RimM is a bacterial ribosome maturation factor that helps assemble the small ribosomal subunit. The site considered here lay mostly in the C-terminal half of the target chain, where strands, loops and short helices formed a surface of hydrophobic patches mixed with polar and charged groups.

Target sequence: MRKEDCFYLGKIAKKFSFKGEVLVYLDTDEPEMYEDLESVFVEVNKNLVPFFIENSNLHKADFLRVRFEDVDNEEEADAIMNCEVYLPLKMLPKLTGNKFYFHEVIGFEIEDKRVGVFGKIVSINDTTAQPLFEVLNGEVEMLIPMIDHFIVKIDRENKKVVMDLPEGLVEMYL

The starting design was a 63-residue minibinder with a long N-terminal loop followed by two helices: PRDEFGPGGSNGRPDYTLRESVKDIIEYFRDQVERYKDRDPALAARYRKFYDLYRAYLAYLNQ

Predicted structure:
């Protein structure tokens, strides 16, 4: 499983018992969704390794108490301490309408109602209050503001984001 | 999960008016020009063009 096909769920935060149980910090707004997992991927030495769950329970809201198969003592638990935990992207809840995950629209075409299709989304810059689509058209890099009022439609069937952008914005790059 | 966008703001992002959004974009590009002007002048120059575009657009909106 490649890391790019997964999303970060959390990390193995500390040991819970002498029998190898651990607490997994869950970096999510909905930790209850992950209470009944059968397995997770753990990043060990830069590789995603599947770990199967014998049992688990929510612990103090943001933690999952987990007994992994083949982690039966403190030494084995120590070997995975602070390792990051991942799940396949397919396990994310589906969003509809104009709500979308950033990763969902990577590779989509982007279209303006006046200009037409003007490139493909290759990344999202989310370092400030106003996120930006990073768009390529051949060698031309464009930065397109992710403003709710500019987004007309997320067309998942055709893998397209439809925008109604300020006049002159796209044209400046073309 | 964290990296989501859209109406209803499950990621905590505000619902801005067009004018407010344009002002925030202008501020972002101003900051990027300053951030990169010495370490990557070509990138800073690209952000400056975008900054100038959005300032012109804000002036248009204010007419």
């Amino acid at each position: 499983m490649r890391k790019e096909d997964c999303f970060y769920l959390g990390k193995i935060a500390k040991k819970f018992s002498f029998k190898g149980e651990v607490l997994v910090y869950l970096d999510t707004d909905e930790p209850e969704m992950y209470e009944d997992l059968e397995s997770v991927f753990v990043e060990v030495n830069k590789n995603l390794v599947p770990f199967f769950i014998e049992n688990s329970n929510l612990h103090k809201a943001d933690f999952l108490r987990v007994r992994f198969e083949d982690v039966d003592n403190e030494e084995e638990a120590d070997a995975i301490m602070n390792c990051e935990v991942y799940l396949p992207l397919k396990m994310l809840p589906k969003l509809t309408g104009n709500k979308f995950y950033f990763h969902e629209v990577i590779g989509f075409e982007i279209e303006d109602k006046r200009v037409g299709v003007f490139g493909k989304i290759v990344s999202i810059n989310d370092t400030t209050a106003q996120p930006l689509f990073e768009v390529l058209n051949g060698e031309v890099e464009m930065l397109i503001p992710m403003i709710d009022h500019f987004i007309v439609k997320i067309d998942r069937e055709n893998k397209k984001v439809v925008m109604d952008l300020p006049e002159g914005l796209v044209e400046m790059y073309l | 999960p964290r990296d989501e966008f859209g109406p209803g703001g499950s990621n905590g992002r505000p619902d801005y008016t067009l004018r407010e959004s344009v002002k925030d974009i202008i501020e972002y590009f101003r900051d990027q020009v300053e951030r990169y002007k010495d370490r990557d002048p070509a990138l800073a120059a690209r952000y400056r063009k975008f900054y100038d575009l959005y300032r012109a657009y804000l002036a248009y909106l204010n007419q």

Each variant below carried one mutation and was compared with the working design, meaning the best design up to that point. All structures and binding outcomes were computed estimates, and none was measured in an experiment.

## Variant 1: D15→Q

D15, in the binder's long loop, had no consistent partner on the target. With glutamine in its place, the design was expected to be a stronger binder, and D15→Q was carried forward. Q15 formed a hydrogen bond to target D148. Trading a negative charge for a neutral amide probably suited this acidic neighbor.

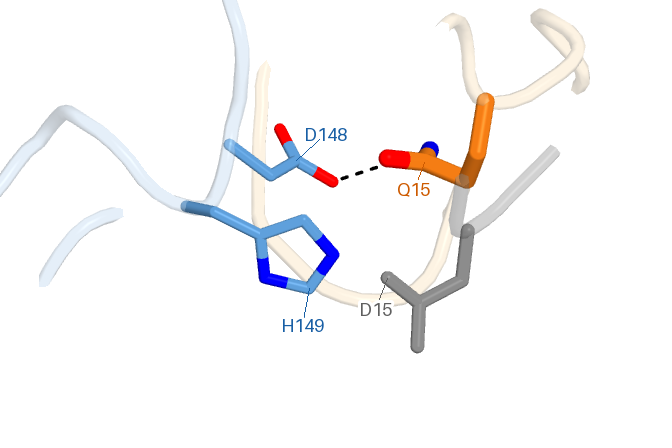
D15→Q near target D148 and H149, with the old side chain in gray, the new one in orange and target residues in blue. Throughout, dashed lines are the polar contacts of just the one model drawn; the text follows the consensus of the predictions, so the two can differ.

## Variant 2: Y54→K

On the binder's second helix, Y54 hydrogen-bonded to the backbone of target L143 and rested against L169 and M172. Lysine here made the modelled interaction far weaker and was not kept. The variant could not be placed reliably on the target. A flexible, charged side chain was presumably a poor substitute for a ring that covered hydrophobic surface while positioning a hydroxyl.

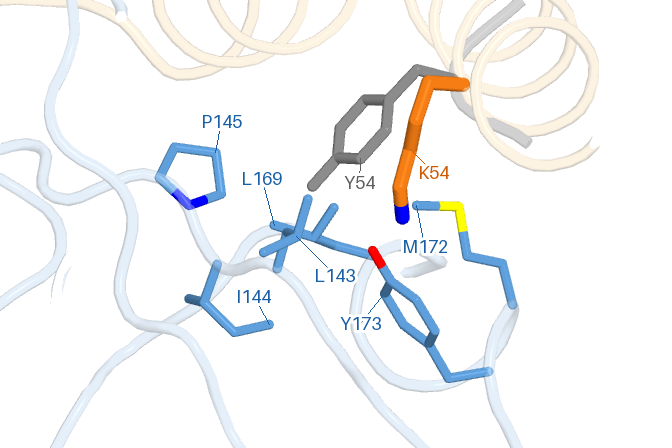
Y54→K laid onto the working design's pose, near target L143, L169 and M172.

## Variant 3: Y57→M

One turn along the helix, binder Y57 lay over target G168, L169 and M172 and hydrogen-bonded to the backbone of E167. The methionine variant underperformed in silico, so tyrosine stayed. No dependable arrangement of the complex emerged. Methionine is hydrophobic but has neither a flat ring nor a hydroxyl, which suggested that greasiness alone was not enough here.

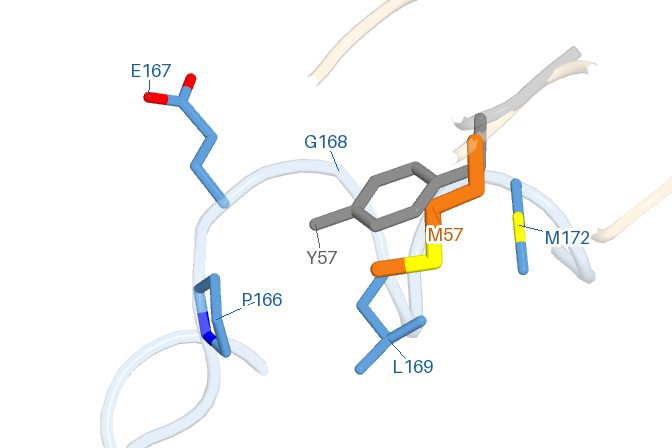
Y57→M overlaid on the working design's pose, beside target E167, G168, L169 and M172.

## Variant 4: F29→L

F29, on the binder's first helix, leaned on target L143. Changing it to leucine made the design more likely to bind, by the model, and F29→L joined D15→Q in the working design. L29 only grazed L143, but binder Y28 gained a hydrogen bond to target N125, and binder F50 reached target M142. The smaller side chain may have let both helices settle more favorably.

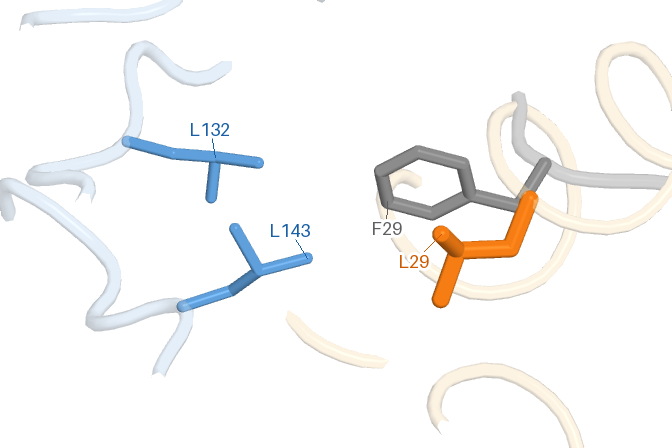
F29→L with target L132 and L143.

## Variant 5: Y16→L

Y16 in the binder's loop sat against target A129 and Q130. Leucine performed about equally in silico and was not adopted. L16 kept just a glancing contact with Q130, while binder R13 gained a hydrogen bond to the backbone of target D126. The loss and the gain may have offset each other.

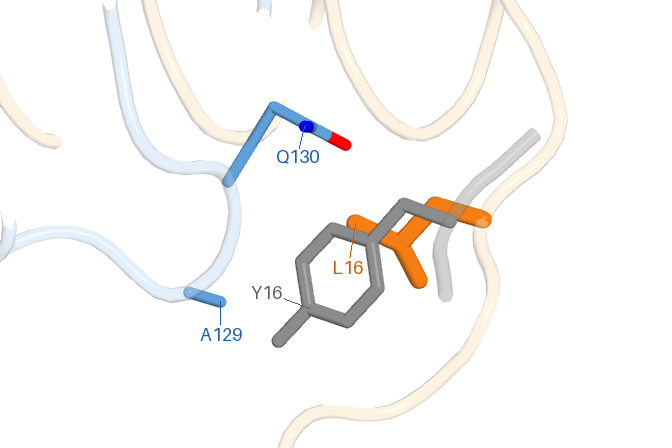
Y16→L beside target A129 and Q130.

## Variant 6: L18→R

L18, on the binder's first helix, nestled against target F150 and P166. With arginine there, the design was expected to be a much weaker binder, and leucine was retained. The model found no convincing placement for the variant. The likely problem was a long, charged side chain pressed against two nonpolar rings that had suited compact leucine.

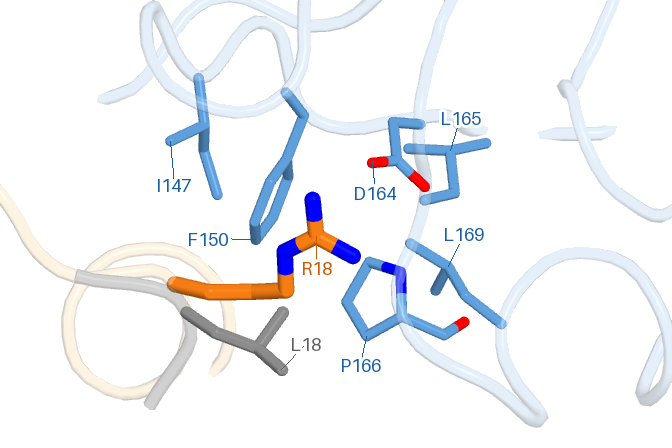
L18→R laid onto the working design's pose, near target I147, F150 and P166.

## Variant 7: R46→N

From the second helix, binder R46 formed a salt bridge with target E141. The asparagine variant was inferior by the score and was dropped. Short, neutral N46 made no lasting contact, so the missing charge pair was a plausible cause.

The interface also shifted. Binder L18 traded target P166 for H149, and binder F5 picked up target I147, while binder D24 and I25 lost their respective contacts with target Q130 and L132.

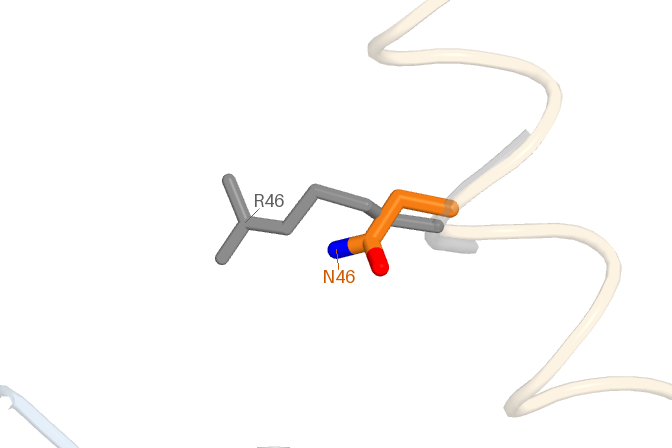
R46→N with the old binder laid onto the new pose and no target residue close enough to draw.

## Variant 8: Y54→K

Y54→K was tried again, now with F29→L present. Binder Y54 still bonded to the backbone of target L143 and touched L169 and M172. Once more the variant was far less likely to bind, by the model, and was discarded. Its position on the target was again uncertain, consistent with the tyrosine serving as an anchor in both backgrounds.

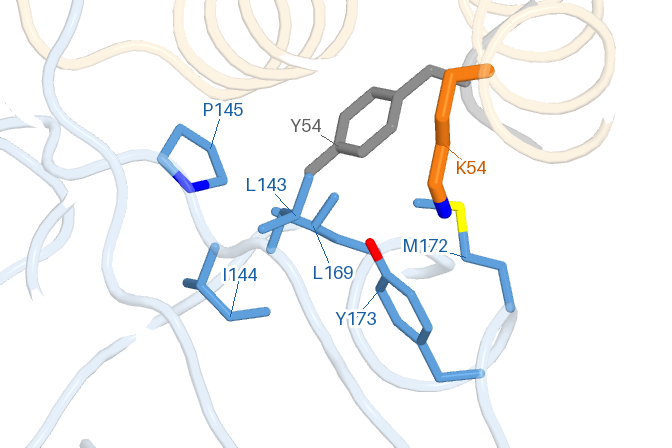
Y54→K superimposed on the working design's pose, with target L143, P145, L169 and M172.

## Variant 9: S10→R

S10 in the binder's loop made only slight contact with target D29. Arginine left the modelled interaction essentially unchanged, and serine remained. R10 lay more fully against D29 but formed no salt bridge, which may be why the opposite charges brought no benefit.

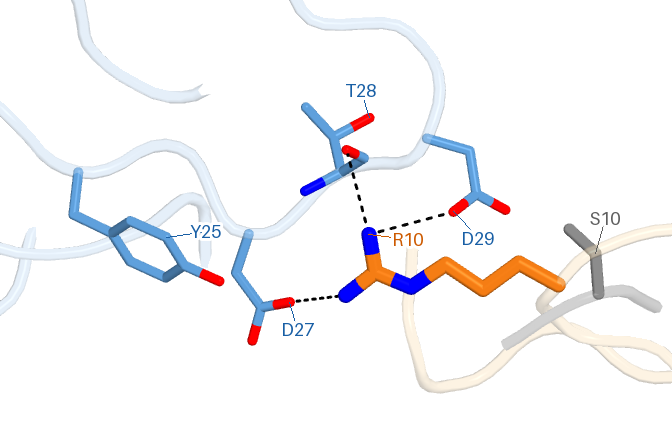
S10→R near target Y25, D27, T28 and D29.

## Variant 10: F5→W

In the binder's loop, F5 made a backbone-to-backbone hydrogen bond with target F100 and contacted F100, M146, D148 and I151. Tryptophan was comparable by the score and was not taken forward. W5 preserved the backbone bond and the F100 and M146 contacts, but exchanged D148 and I151 for F102 and P131. The larger ring seemed to redistribute the packing without improving it.

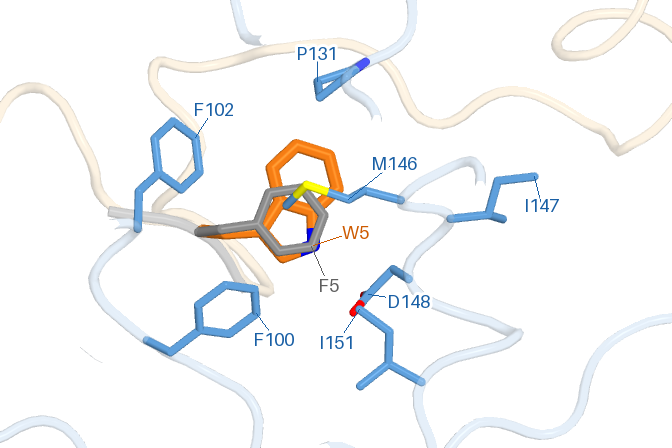
F5→W among target F100, F102, P131 and M146.

## Variant 11: Q15→R

By this stage, binder Q15 only brushed target D148. An arginine at this loop position was about as likely to bind, by the model, so glutamine stayed. R15 rested on target H149 and hydrogen-bonded to it. Since glutamine and arginine served similarly through different contacts, the earlier gain may have owed most to removing aspartate.

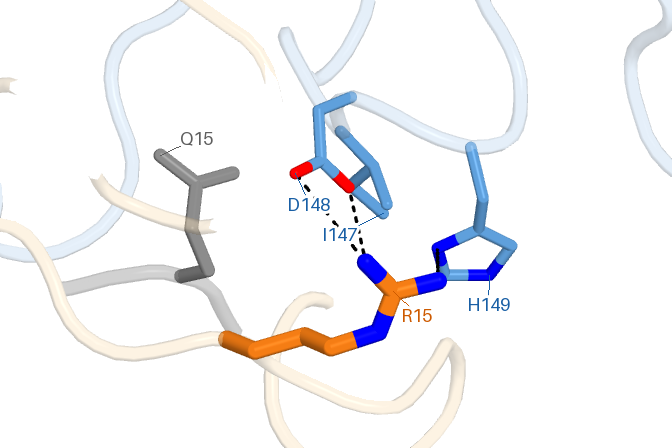
Q15→R beside target I147, D148 and H149.

## Variant 12: F5→V

Valine replaced binder F5, which had a backbone bond to target F100 and also touched M146, D148 and I151. Predicted binding hardly moved, and the working design kept F5.

V5 instead contacted target L95 and Y101, and the loop rearranged. Binder E4 and G6 made backbone bonds with target F102 and F100, respectively. E4 also left target Y101, and binder P7 moved from target N98 to M146. This alternative pairing probably compensated for the missing ring.

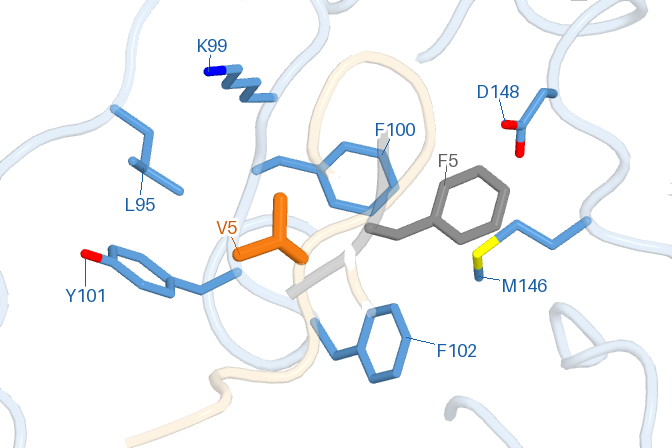
F5→V with target L95, F100, Y101 and F102.

## Variant 13: D3→N

Binder D3 lay against target F102, bonded to it backbone to backbone, and sat near the like charge of target D126. Asparagine made no real difference in silico and was not retained. N3 kept both interactions with F102 and removed the charge, suggesting that the repulsion had cost little.

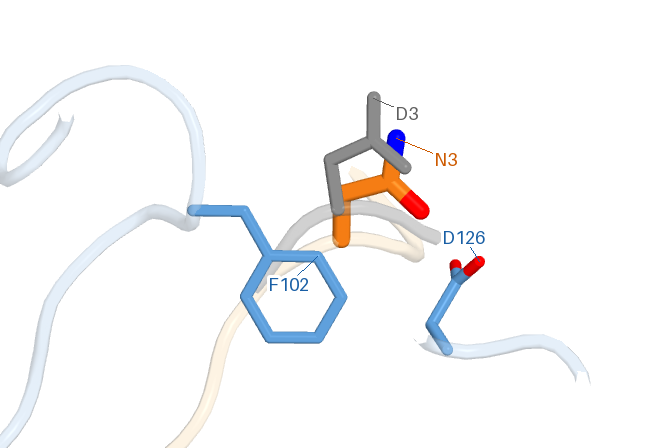
D3→N near target F102 and D126.

## Variant 14: P7→E

P7 in the binder's loop touched target N98 and K99. The glutamate variant was expected to bind about as well, and proline stayed. E7 made only faint contact with target K99 and D148. Neither proline's rigidity nor its packing appeared essential.

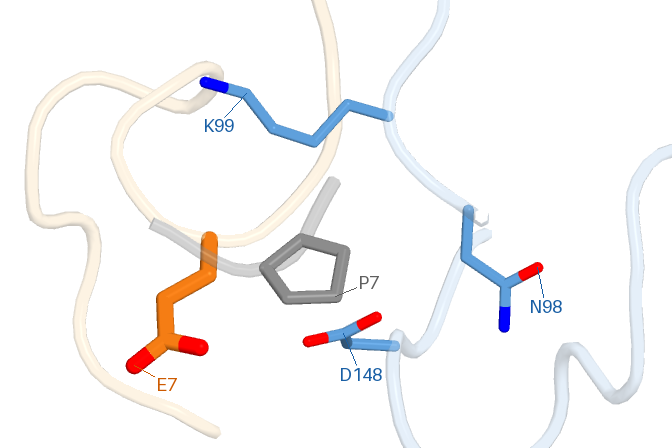
P7→E with target N98, K99 and D148.

## Variant 15: Y28→H

On the first helix, binder Y28 hydrogen-bonded to target N125 and leaned on T128. By the score, histidine was roughly its equal, leaving the working design as it was. H28 kept the T128 contact and bonded to T127 instead, while binder R46 added packing against target E141. One polar ring could apparently stand in for the other.

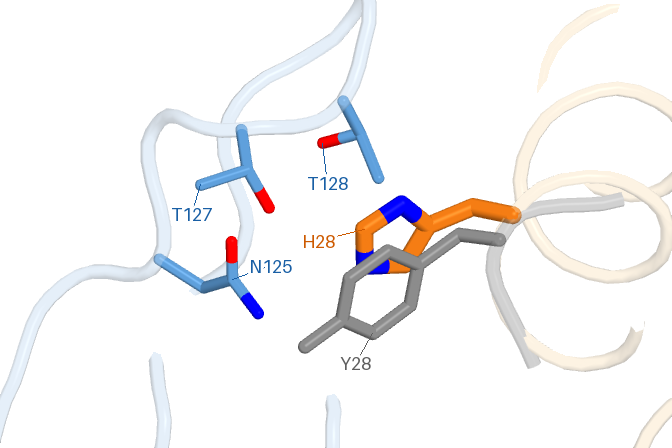
Y28→H beside target N125, T127 and T128.

## Variant 16: D3→A

Binder D3, paired with the backbone of target F102 and close to D126, was shortened to alanine. The modelled interaction was about as strong as before, and the mutation was left out. A3 contacted target L95 and K99 and made a backbone hydrogen bond to D29, while binder P1 engaged target T28, D29 and Y34. The binder's tip seemed to have more than one comparable resting place.

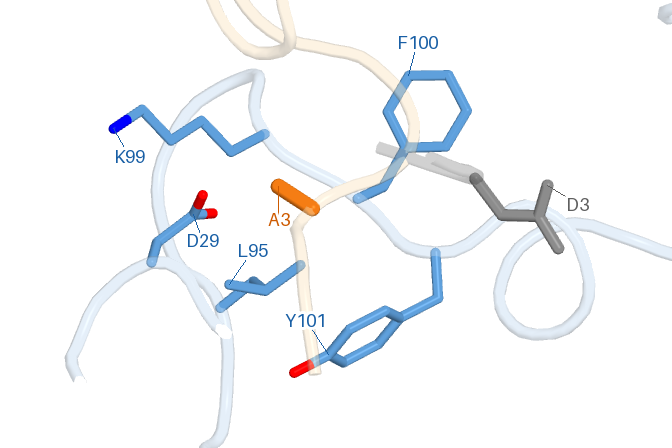
D3→A with the old binder laid onto the new pose, near target D29, L95 and K99.

## Variant 17: F50→H

F50, on the binder's second helix, sat against target E141, M142, L143 and Y173. The histidine variant outperformed the working design in silico by a wide margin, and F50→H was carried forward.

H50 kept those neighbors and added a hydrogen bond to Y173. Binder Y54 also gained contact with Y173, although binder D24 lost its bond to the backbone of target Q130. Histidine probably suited this partly polar patch because it offered a flat ring that could also hydrogen-bond.

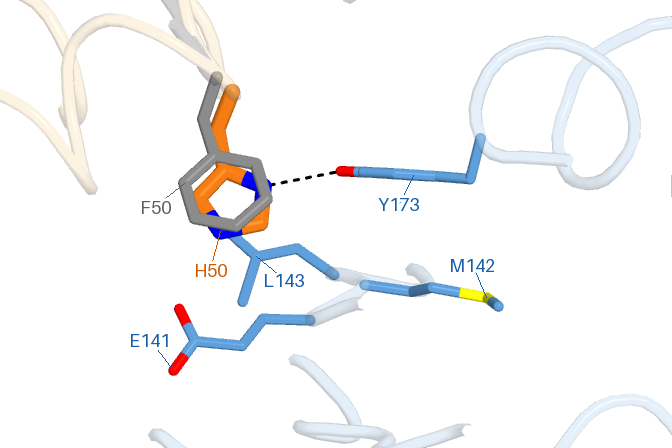
F50→H against target E141, M142, L143 and Y173.

## Variant 18: Y16→L

With H50 in place, Y16→L was tested again, binder Y16 still lying on target A129 and Q130. The variant was no more or less likely to bind, by the model, and was set aside. This time L16 kept both contacts, while binder S21 gained a hydrogen bond and packing with target Q130, and binder D24 met target A129. The contacts did not explain why these additions brought no gain.

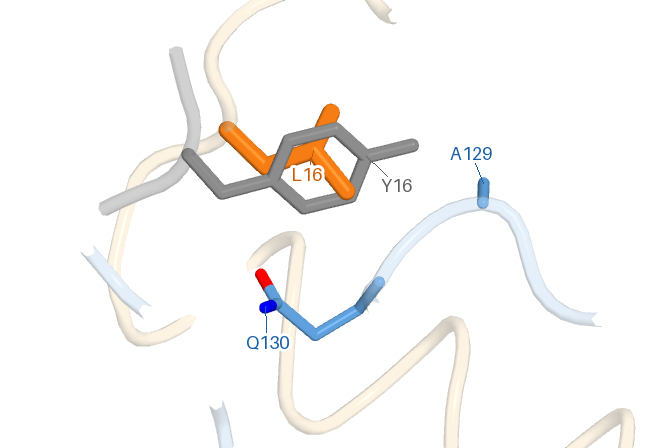
Y16→L next to target A129 and Q130.

## Variant 19: F5→I

Binder F5 held its backbone bond to target F100 and touched F100, F102, M146, D148 and I151. Isoleucine came out about level by the score and was not adopted. I5 contacted only target Y101, binder D3 lost its backbone bond to target F102, and binder E4 lost Y101. These losses did not account for the even result, though it matched the position's tolerance of tryptophan and valine.

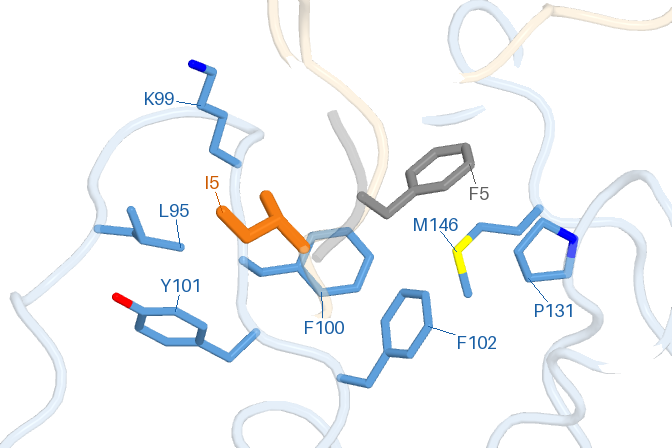
F5→I near target F100, Y101, F102 and M146.

## The best design and what the predictions favored

The best design combined D15→Q, F29→L and F50→H. It had a confidently predicted interface and was expected to be a far stronger binder than the start.

Final sequence: PRDEFGPGGSNGRPQYTLRESVKDIIEYLRDQVERYKDRDPALAARYRKHYDLYRAYLAYLNQ

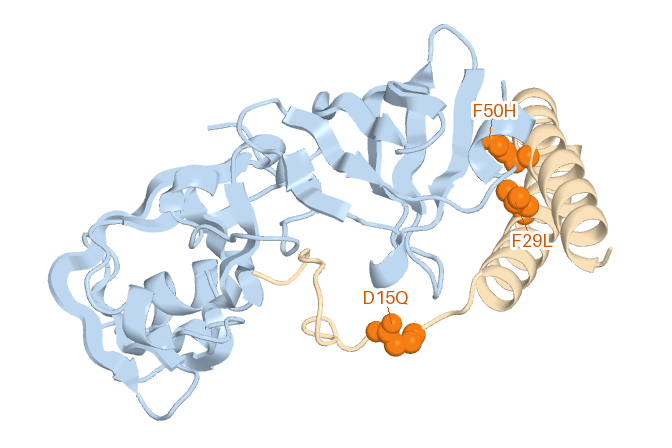
The whole final complex, with the target in pale blue, the binder in pale orange and the side chains that differ from the start as orange spheres.

The predictions favored a row of polar rings on the binder's second helix, facing the target's E141 to L143 strand and its E167 to Y173 stretch. Tyrosines at 54 and 57 covered hydrophobic surface while bonding to the target backbone, and histidine at 50 did much better than phenylalanine, plausibly through its bond to target Y173. Arginine at binder position 46 supplied a charged partner for target E141.

On the first helix, the model preferred leucine to arginine at 18, against target F150 and P166, and leucine to bulkier phenylalanine at 29. Position 28 accepted either tyrosine or histidine. Binder I25 and L53 added hydrophobic contacts but were never varied.

The binder's long loop was more forgiving. Position 5 took hydrophobic side chains of quite different sizes, and the mutations at 3, 7, 10 and 16 changed little. Its one clear preference was at 15, near target D148, where glutamine improved on aspartate and arginine did about as well as glutamine.

Above all, the predictions argued against placing long, positively charged side chains at binder positions 18 and 54, over the target's hydrophobic patches. They also disfavored giving up the tyrosine at 57 or the salt bridge at 46, and leaving an acidic residue at 15.